The target was an N-acetyltransferase domain-containing protein from Chitinophagaceae. Its binding site combined the face of a helix with neighbouring loops and a strand, and the starting design was a 67-residue minibinder that lay against it with two helices.

Target sequence: MNNLLETREGGALVVKVASQEEFDKIHQFNHETFADEIPQHEKREDGKLVDAFHEKNTYIVALEGEELVGMVCYNAIRPFSLDKKMDNLDSFLPPHHNLVEIRLFAVKKNKRKQGIAIAMLKHLIPSLVAKGYDLGVISASLKELELYHNIGAVPFGSLVGTKDVPYQPLYFHINNLKGAFKVEGK

Starting binder sequence: NEEEREELREEAEEALEFITREYKEAVKNAASGEESEEELRKFRRWYRFMRPQLLEILEELEEEEEE

This is the structural model for those sequences.
Amino acid sequence: MNNLLETREGGALVVKVASQEEFDKIHQFNHETFADEIPQHEKREDGKLVDAFHEKNTYIVALEGEELVGMVCYNAIRPFSLDKKMDNLDSFLPPHHNLVEIRLFAVKKNKRKQGIAIAMLKHLIPSLVAKGYDLGVISASLKELELYHNIGAVPFGSLVGTKDVPYQPLYFHINNLKGAFKVEGK
Amino acid sequence: NEEEREELREEAEEALEFITREYKEAVKNAASGEESEEELRKFRRWYRFMRPQLLEILEELEEEEEE
Repeated sequence: MNNLLETREGGALVVKVASQEEFDKIHQFNHETFADEIPQHEKREDGKLVDAFHEKNTYIVALEGEELVGMVCYNAIRPFSLDKKMDNLDSFLPPHHNLVEIRLFAVKKNKRKQGIAIAMLKHLIPSLVAKGYDLGVISASLKELELYHNIGAVPFGSLVGTKDVPYQPLYFHINNLKGAFKVEGK
Repeated sequence: NEEEREELREEAEEALEFITREYKEAVKNAASGEESEEELRKFRRWYRFMRPQLLEILEELEEEEEE
């Protein structure tokens, strides 16, 4: 049983695959959360940041009422964002059949530590399994390392990004996750 | 900027503390038989792989402050 209707903080939390109706909120959330990776002169006046891979992305969003409070996306069409940040990505990876990149994982700063990140992952992982993906890659910020360590992710390669905003590439076996995400019989 | 560097320092310190604590506990648990060899190898990989990179970040931030 998921916890879509059980919140401790006021409004009902809804986690779903985004439709076209959420795209403006996604672009605003991107601007608020990830714009420090975009040169200031390239920022839009309307407070929106459209991800470079938007047309390939599938987004999972967490909503409290009309407010988007968290997001994660995935894309399986190469080249990945990580392909552009390092050479020979596949040489670091264990055997796999269907690789997927997870990106843009964030929860609003004032909503963190309320289970929203976990709720989004509980929606994401079954969706990835249903689509037949067996290995995921992500570039994790340092503040997210504990989460990924606890689900069984494995670091590889050097830090990517900038000196001030580093990310650690990780892979994880989608069908062999730990803790709350373990699927019975897998 | 200065806020970004302070945030990065805190994040790197917290990450370093986390991987160090987890690895030390894994070694202790493996010695007592409470931890599998596979789990110990996972914690060791995180520690050995991440620790040098986190220390380098912290060292660079310290050098910039001394300028």

Binder helix 1 ran from target D164 and P166 toward target E146 and H149, while helix 2 followed the target loop from A153 to L159. All structures and binding outcomes described here were predicted by computation, and none was measured. Each variant was compared with the reference, meaning the best design up to that point. Substitutions were always in the binder, and residues numbered above 67 belong to the target.

In a phrase, the prediction for L54→F was much worse. In helix 2, L54 had rested against target L142, but with phenylalanine the binder could not be placed with confidence. The ring may have been too bulky there, though no reliable structure showed this.

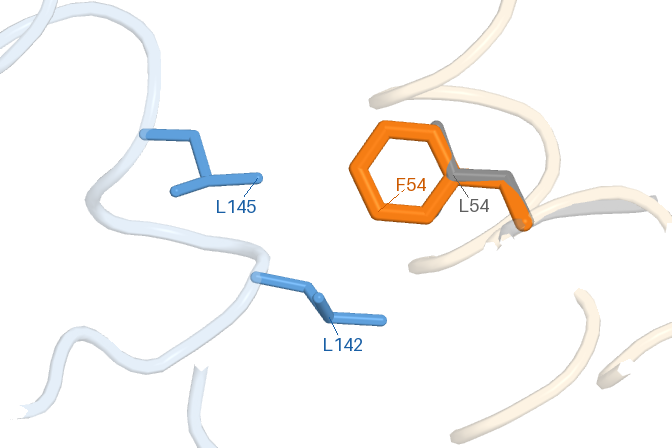
L54→F beside target L142 and L145, with the old side chain in gray, the new one in orange and target residues in blue. Dashes in these pictures mark polar contacts in a single prediction; a bond that most other predictions lack is treated as absent in the text.

The variant with F43→L and W46→Y was predicted to bind less avidly than the reference. W46, in helix 2, had nestled among target L145, H149, A153, P155 and L170 and hydrogen-bonded to the A153 backbone. Tyrosine kept only P155, and binder L43 drew back from H149. Losing the broad indole ring was the likelier cause, although the substitutions were not tested separately.

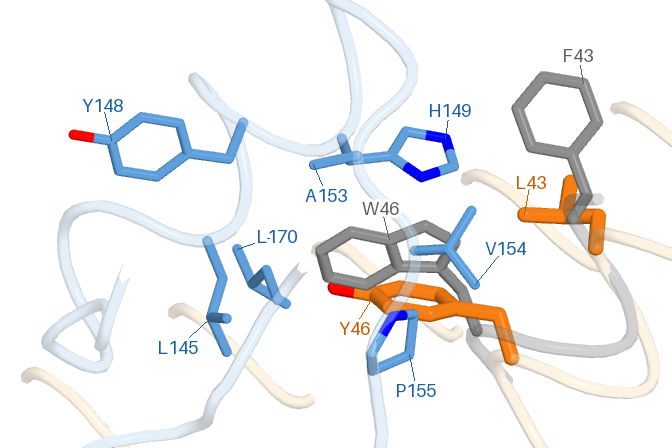
W46→Y and F43→L with target L145, H149, A153, P155 and L170.

When introduced into helix 1, F18→V impaired predicted binding. Phenylalanine had covered target E146 and H149, whereas valine reached only E146. The short, branched side chain apparently could not span that turn of the target helix.

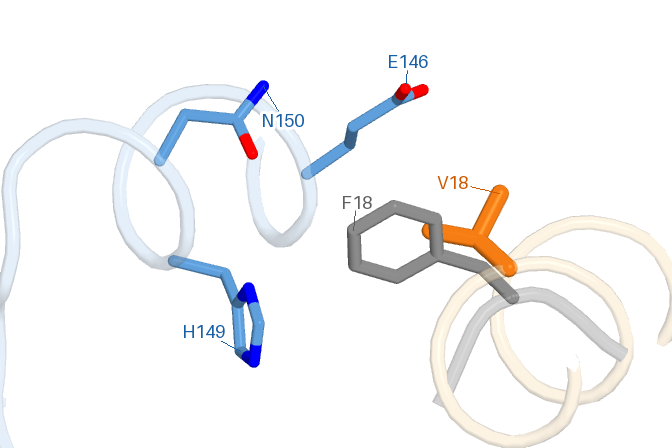
F18→V with target E146, H149 and N150.

The variant combining F18→H, F43→T, F49→Y and Q53→L performed worse than the reference in the prediction. Binder Y49 gained a hydrogen bond to the target G157 backbone, but L53 could not make glutamine's bonds to Q168 and the L159 backbone. Binder H18 only grazed E146, T43 stayed against H149, and W46 lost its bond to A153. Any of these losses could have contributed.

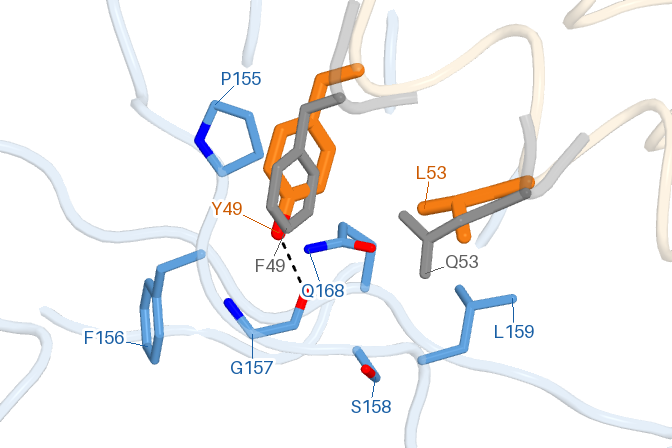
F49→Y and Q53→L with target P155 through L159 and Q168.

In a word, the computed effect of R5→Q was neutral. Near the start of helix 1, both arginine and glutamine merely brushed target D164, so there seemed little to lose. The starting design remained the reference.

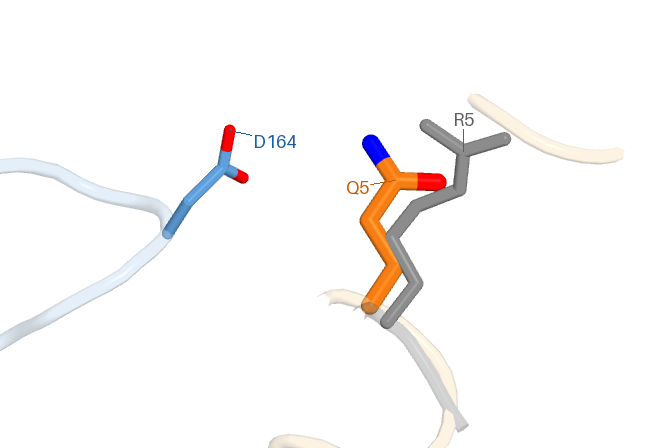
R5→Q with target D164.

The F43→I variant was expected to bind more avidly than the reference, and it was carried forward. Phenylalanine in helix 2 had leaned on target H149, which isoleucine touched only lightly. Binder K42 also no longer sat near the similarly charged target K178. That may have eased repulsion, but the contacts did not clearly explain the gain.

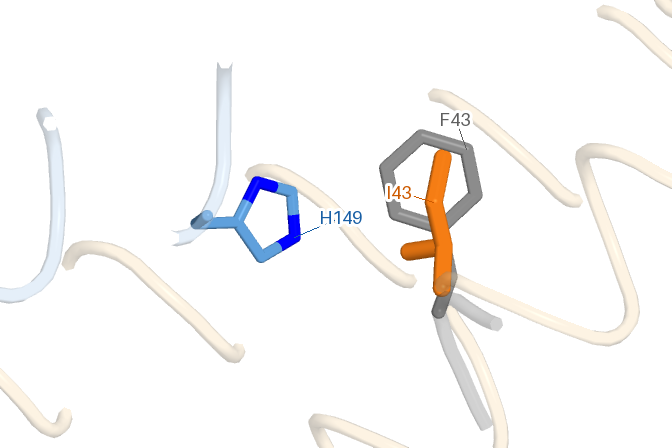
F43→I with target H149.

Introduced together, E7→R, E22→M, K42→R and E67→Q improved predicted binding, and this variant became the reference. Binder positions 7 and 42 had lacked stable contacts. Now R7 hydrogen-bonded to the backbone of target E37, and R42 bonded to the H149 backbone and lay against G152, despite approaching positive K178. Binder M22 kept glutamate's contact with H149, and terminal Q67 stayed clear of the target. Arginine's long reach suits exposed backbone carbonyls, but no substitution could be credited alone.

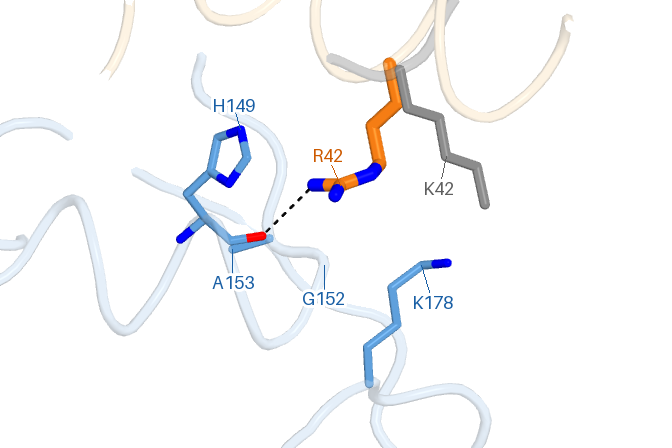
K42→R with target H149, G152, A153 and K178.

Against the target, the variant with F18→V and Q53→E was modelled on par with the reference and was not kept. Valine again lost H149, and glutamate, whose charged side chain cannot donate hydrogen bonds, gave up those to L159 and Q168. Binder R21 meanwhile formed a salt bridge with target E146, and binder E11 reached L142, possibly offsetting the losses.

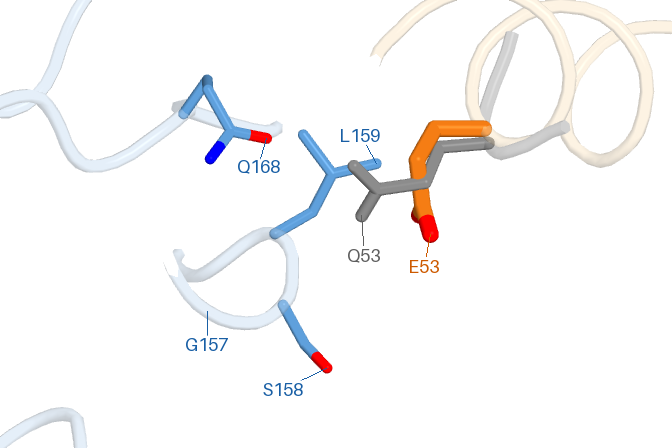
Q53→E with target G157, S158, L159 and Q168.

The one-word prediction for E4→S with F49→N was better, and both substitutions entered the reference. Serine removed a negative charge near target D164 and settled against that residue. In helix 2, F49 had lain across target P155, F156 and G157. Asparagine retained P155 and hydrogen-bonded to Q168 and the G157 backbone, although binder I57 lost its contact with L159 and binder E64 its salt bridge with K163. Reduced repulsion, a closer polar match to the loop, or both could have accounted for the gain.

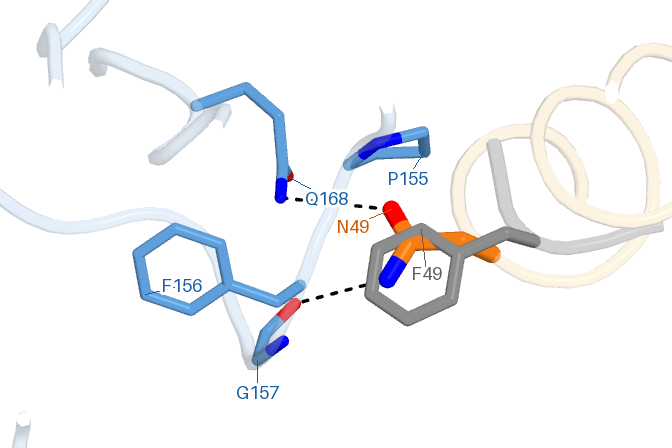
F49→N with target P155, F156, G157 and Q168.

The M50→Y variant was predicted to bind far less avidly than the reference. Methionine in helix 2 had contacted target Q168, and tyrosine added L145. However, binder R42 lost its hold on G152 and the H149 backbone, and binder E39 no longer packed against K178. The rigid ring probably fitted less well than flexible methionine and disturbed the seating of the helix.

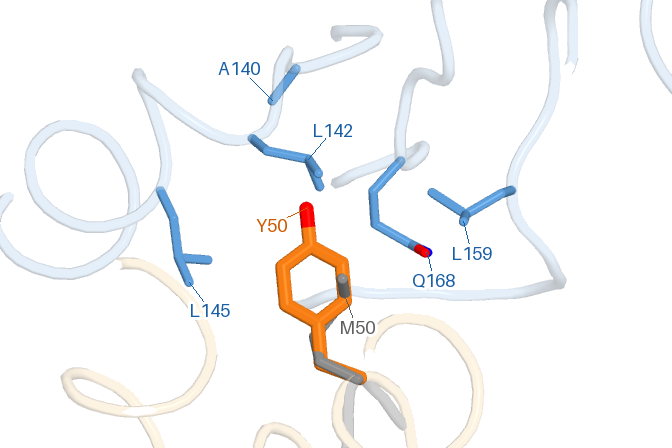
M50→Y with target L142, L145, L159 and Q168.

Placed in helix 1, E11→A had essentially no effect on modelled binding and was not retained. Alanine preserved the contact with target K143 and added L142, while binder E14 formed a salt bridge with K143. The charge at position 11 therefore appeared dispensable.

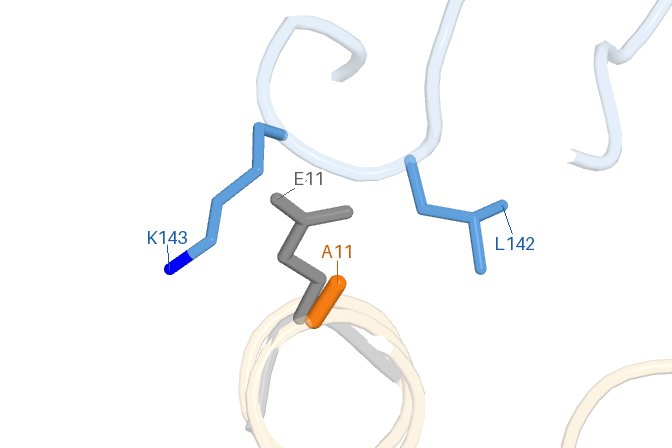
E11→A with target L142 and K143.

The F18→N variant performed on par with the reference in the prediction, so the reference stood. Asparagine gave up the ring's packing against target E146 and H149 and only skimmed E146. Binder R21 formed a salt bridge with E146, however, and binder M22 also moved against it. Such compensation might explain why losing the ring was tolerated here but costly in the starting design, where that bridge had not appeared.

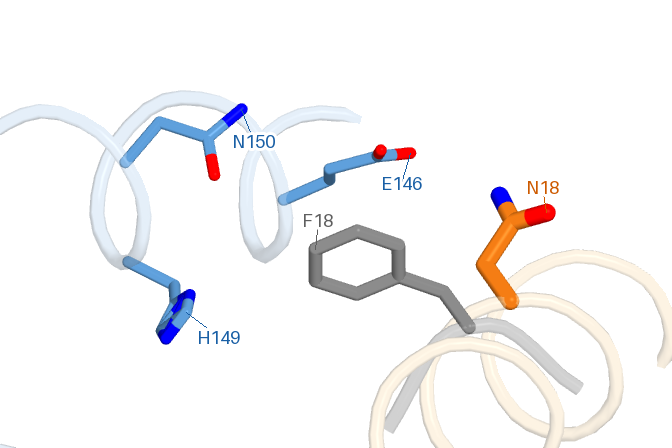
F18→N with target E146, H149 and N150.

Summed up briefly, the prediction for S4→P, L8→N, E11→L and M22→L together was far worse. Binder position 4 lost target D164, and position 8 exchanged nonpolar packing on P166 for contact with D164 and a hydrogen bond to its backbone. The new leucines kept the existing contacts with K143 and H149. Uncovering P166 or disturbing the start of helix 1 with proline were plausible causes, but neither was isolated.

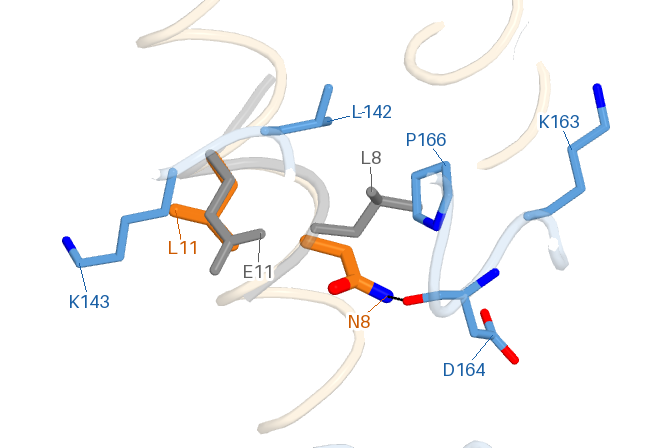
L8→N and E11→L with target L142, K143, D164 and P166.

The R7→E variant was expected to bind about as well as the reference, and arginine stayed. Restoring the original glutamate removed the hydrogen bond to the backbone of target E37. This suggested that the bond mattered little, and that the earlier gain involving E7→R owed more to the accompanying substitutions.

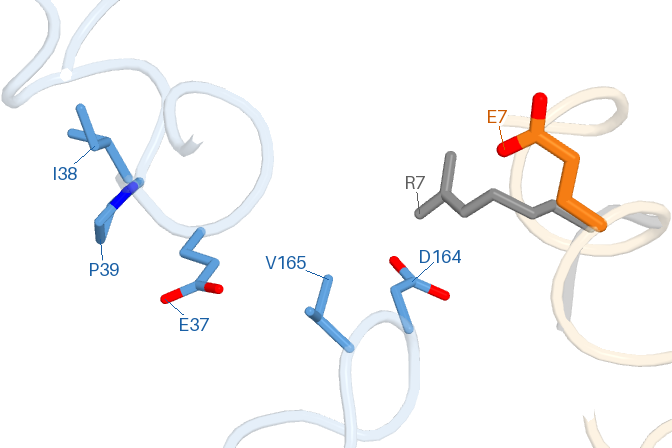
R7→E with target E37, I38, P39, D164 and V165.

Made together, R7→H, F18→W, R42→P and Q53→H left predicted binding about the same, and none was adopted. Binder H7 and P42 lost the arginines' contacts, while W18 extended the ring's coverage to target L145. Binder H53 still lay along S158 and L159, but hydrogen-bonded to the G157 backbone instead of L159 and Q168. Added packing may have balanced the losses, so this was weak evidence that proline was harmless in helix 2.

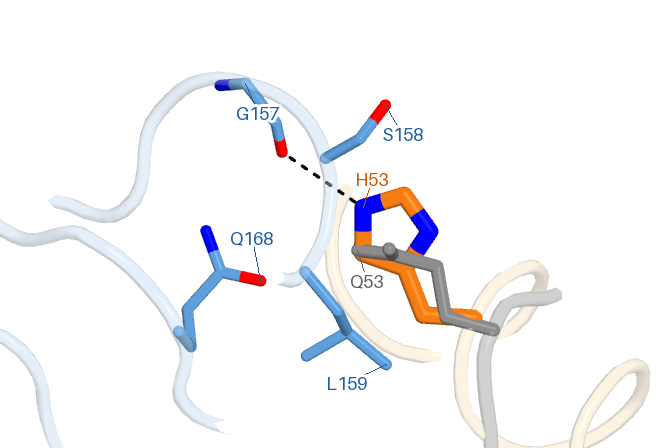
Q53→H with target G157, S158, L159 and Q168.

Against the target, the R45→I variant was computed to match the reference, which stayed unchanged. Arginine in helix 2 had rested on target V154 and hydrogen-bonded to the P155 backbone. Isoleucine packed against both of these nonpolar residues, which apparently made up for the missing bond.

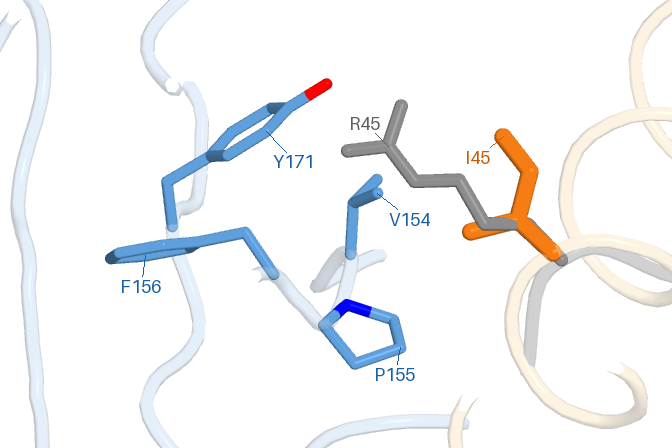
R45→I with target V154, P155, F156 and Y171.

In short, the prediction for A12→M, A15→L, N49→K and M50→F together was much worse. The helix 1 alanines had sat at the edge of target L142, with A15 also near L145, while binder N49 and M50 had engaged Q168. No dependable binding arrangement emerged, so the new contacts were unknown. Every substitution added bulk, which made crowding a reasonable guess.

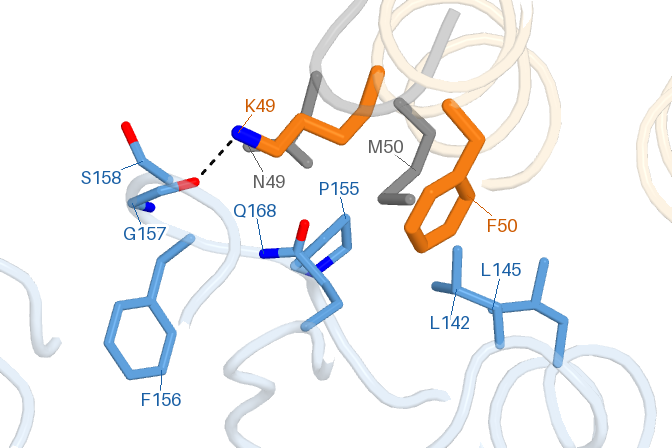
N49→K and M50→F with target L142, L145, P155, G157 and Q168.

The variant with F18→H and W46→H was predicted to bind far less avidly than the reference. Binder H18 left target H149 but hydrogen-bonded to E146. Binder H46 kept H149 and P155, yet lost L145, Y148, A153 and L170, along with the backbone bond to A153. Since this reference had tolerated asparagine at position 18, the loss of tryptophan was probably the main cause.

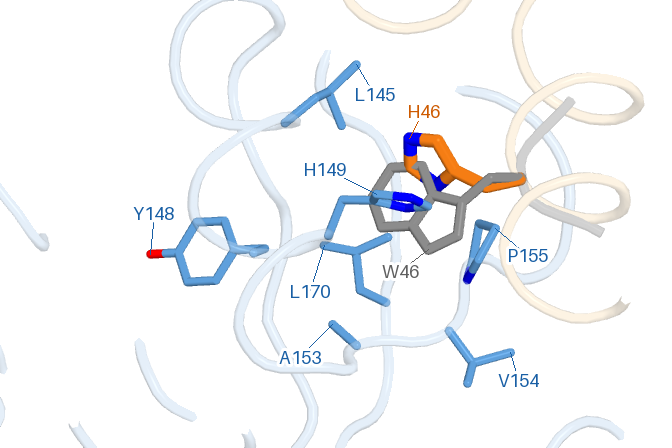
W46→H with target L145, Y148, H149, A153, P155 and L170.

The best design overall carried E4→S, E7→R, E22→M, K42→R, F43→I, F49→N and E67→Q. It was predicted to bind far better than the starting design, and its interface was modelled with confidence.

Final binder sequence: NEESRERLREEAEEALEFITRMYKEAVKNAASGEESEEELRRIRRWYRNMRPQLLEILEELEEEEEQ

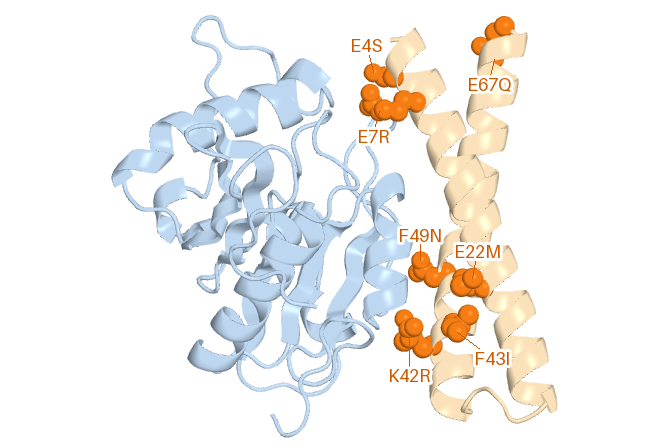
The whole final complex, with the target in pale blue, the binder in pale orange and side chains that differ from the start as orange spheres.

The predictions favoured a binder anchored by helix 2, with tryptophan at position 46 seated among target L145, Y148, H149, P155 and L170 and bonded to the A153 backbone. Around it, the best design offered hydrogen-bond donors to exposed target backbone through R42, N49 and Q53, although their individual contributions were not isolated and positions 42 and 53 tolerated change in combinations. Isoleucine was preferred to phenylalanine at position 43. On helix 1, the favoured combination placed a small, uncharged residue at position 4 beside target D164, leucine at 8 against P166 and methionine at 22 against H149. Binder positions 5, 7, 11 and 45 accepted the single substitutions tried, and position 18 seemed able to spare its ring when binder R21 paired with target E146.

The predictions argued against smaller rings at binder position 46 and against aromatic side chains at positions 50 and 54. Near target L142, L145 and Q168, they favoured keeping the binder's flexible M50 and aliphatic L54 and, more tentatively, its small alanines at positions 12 and 15.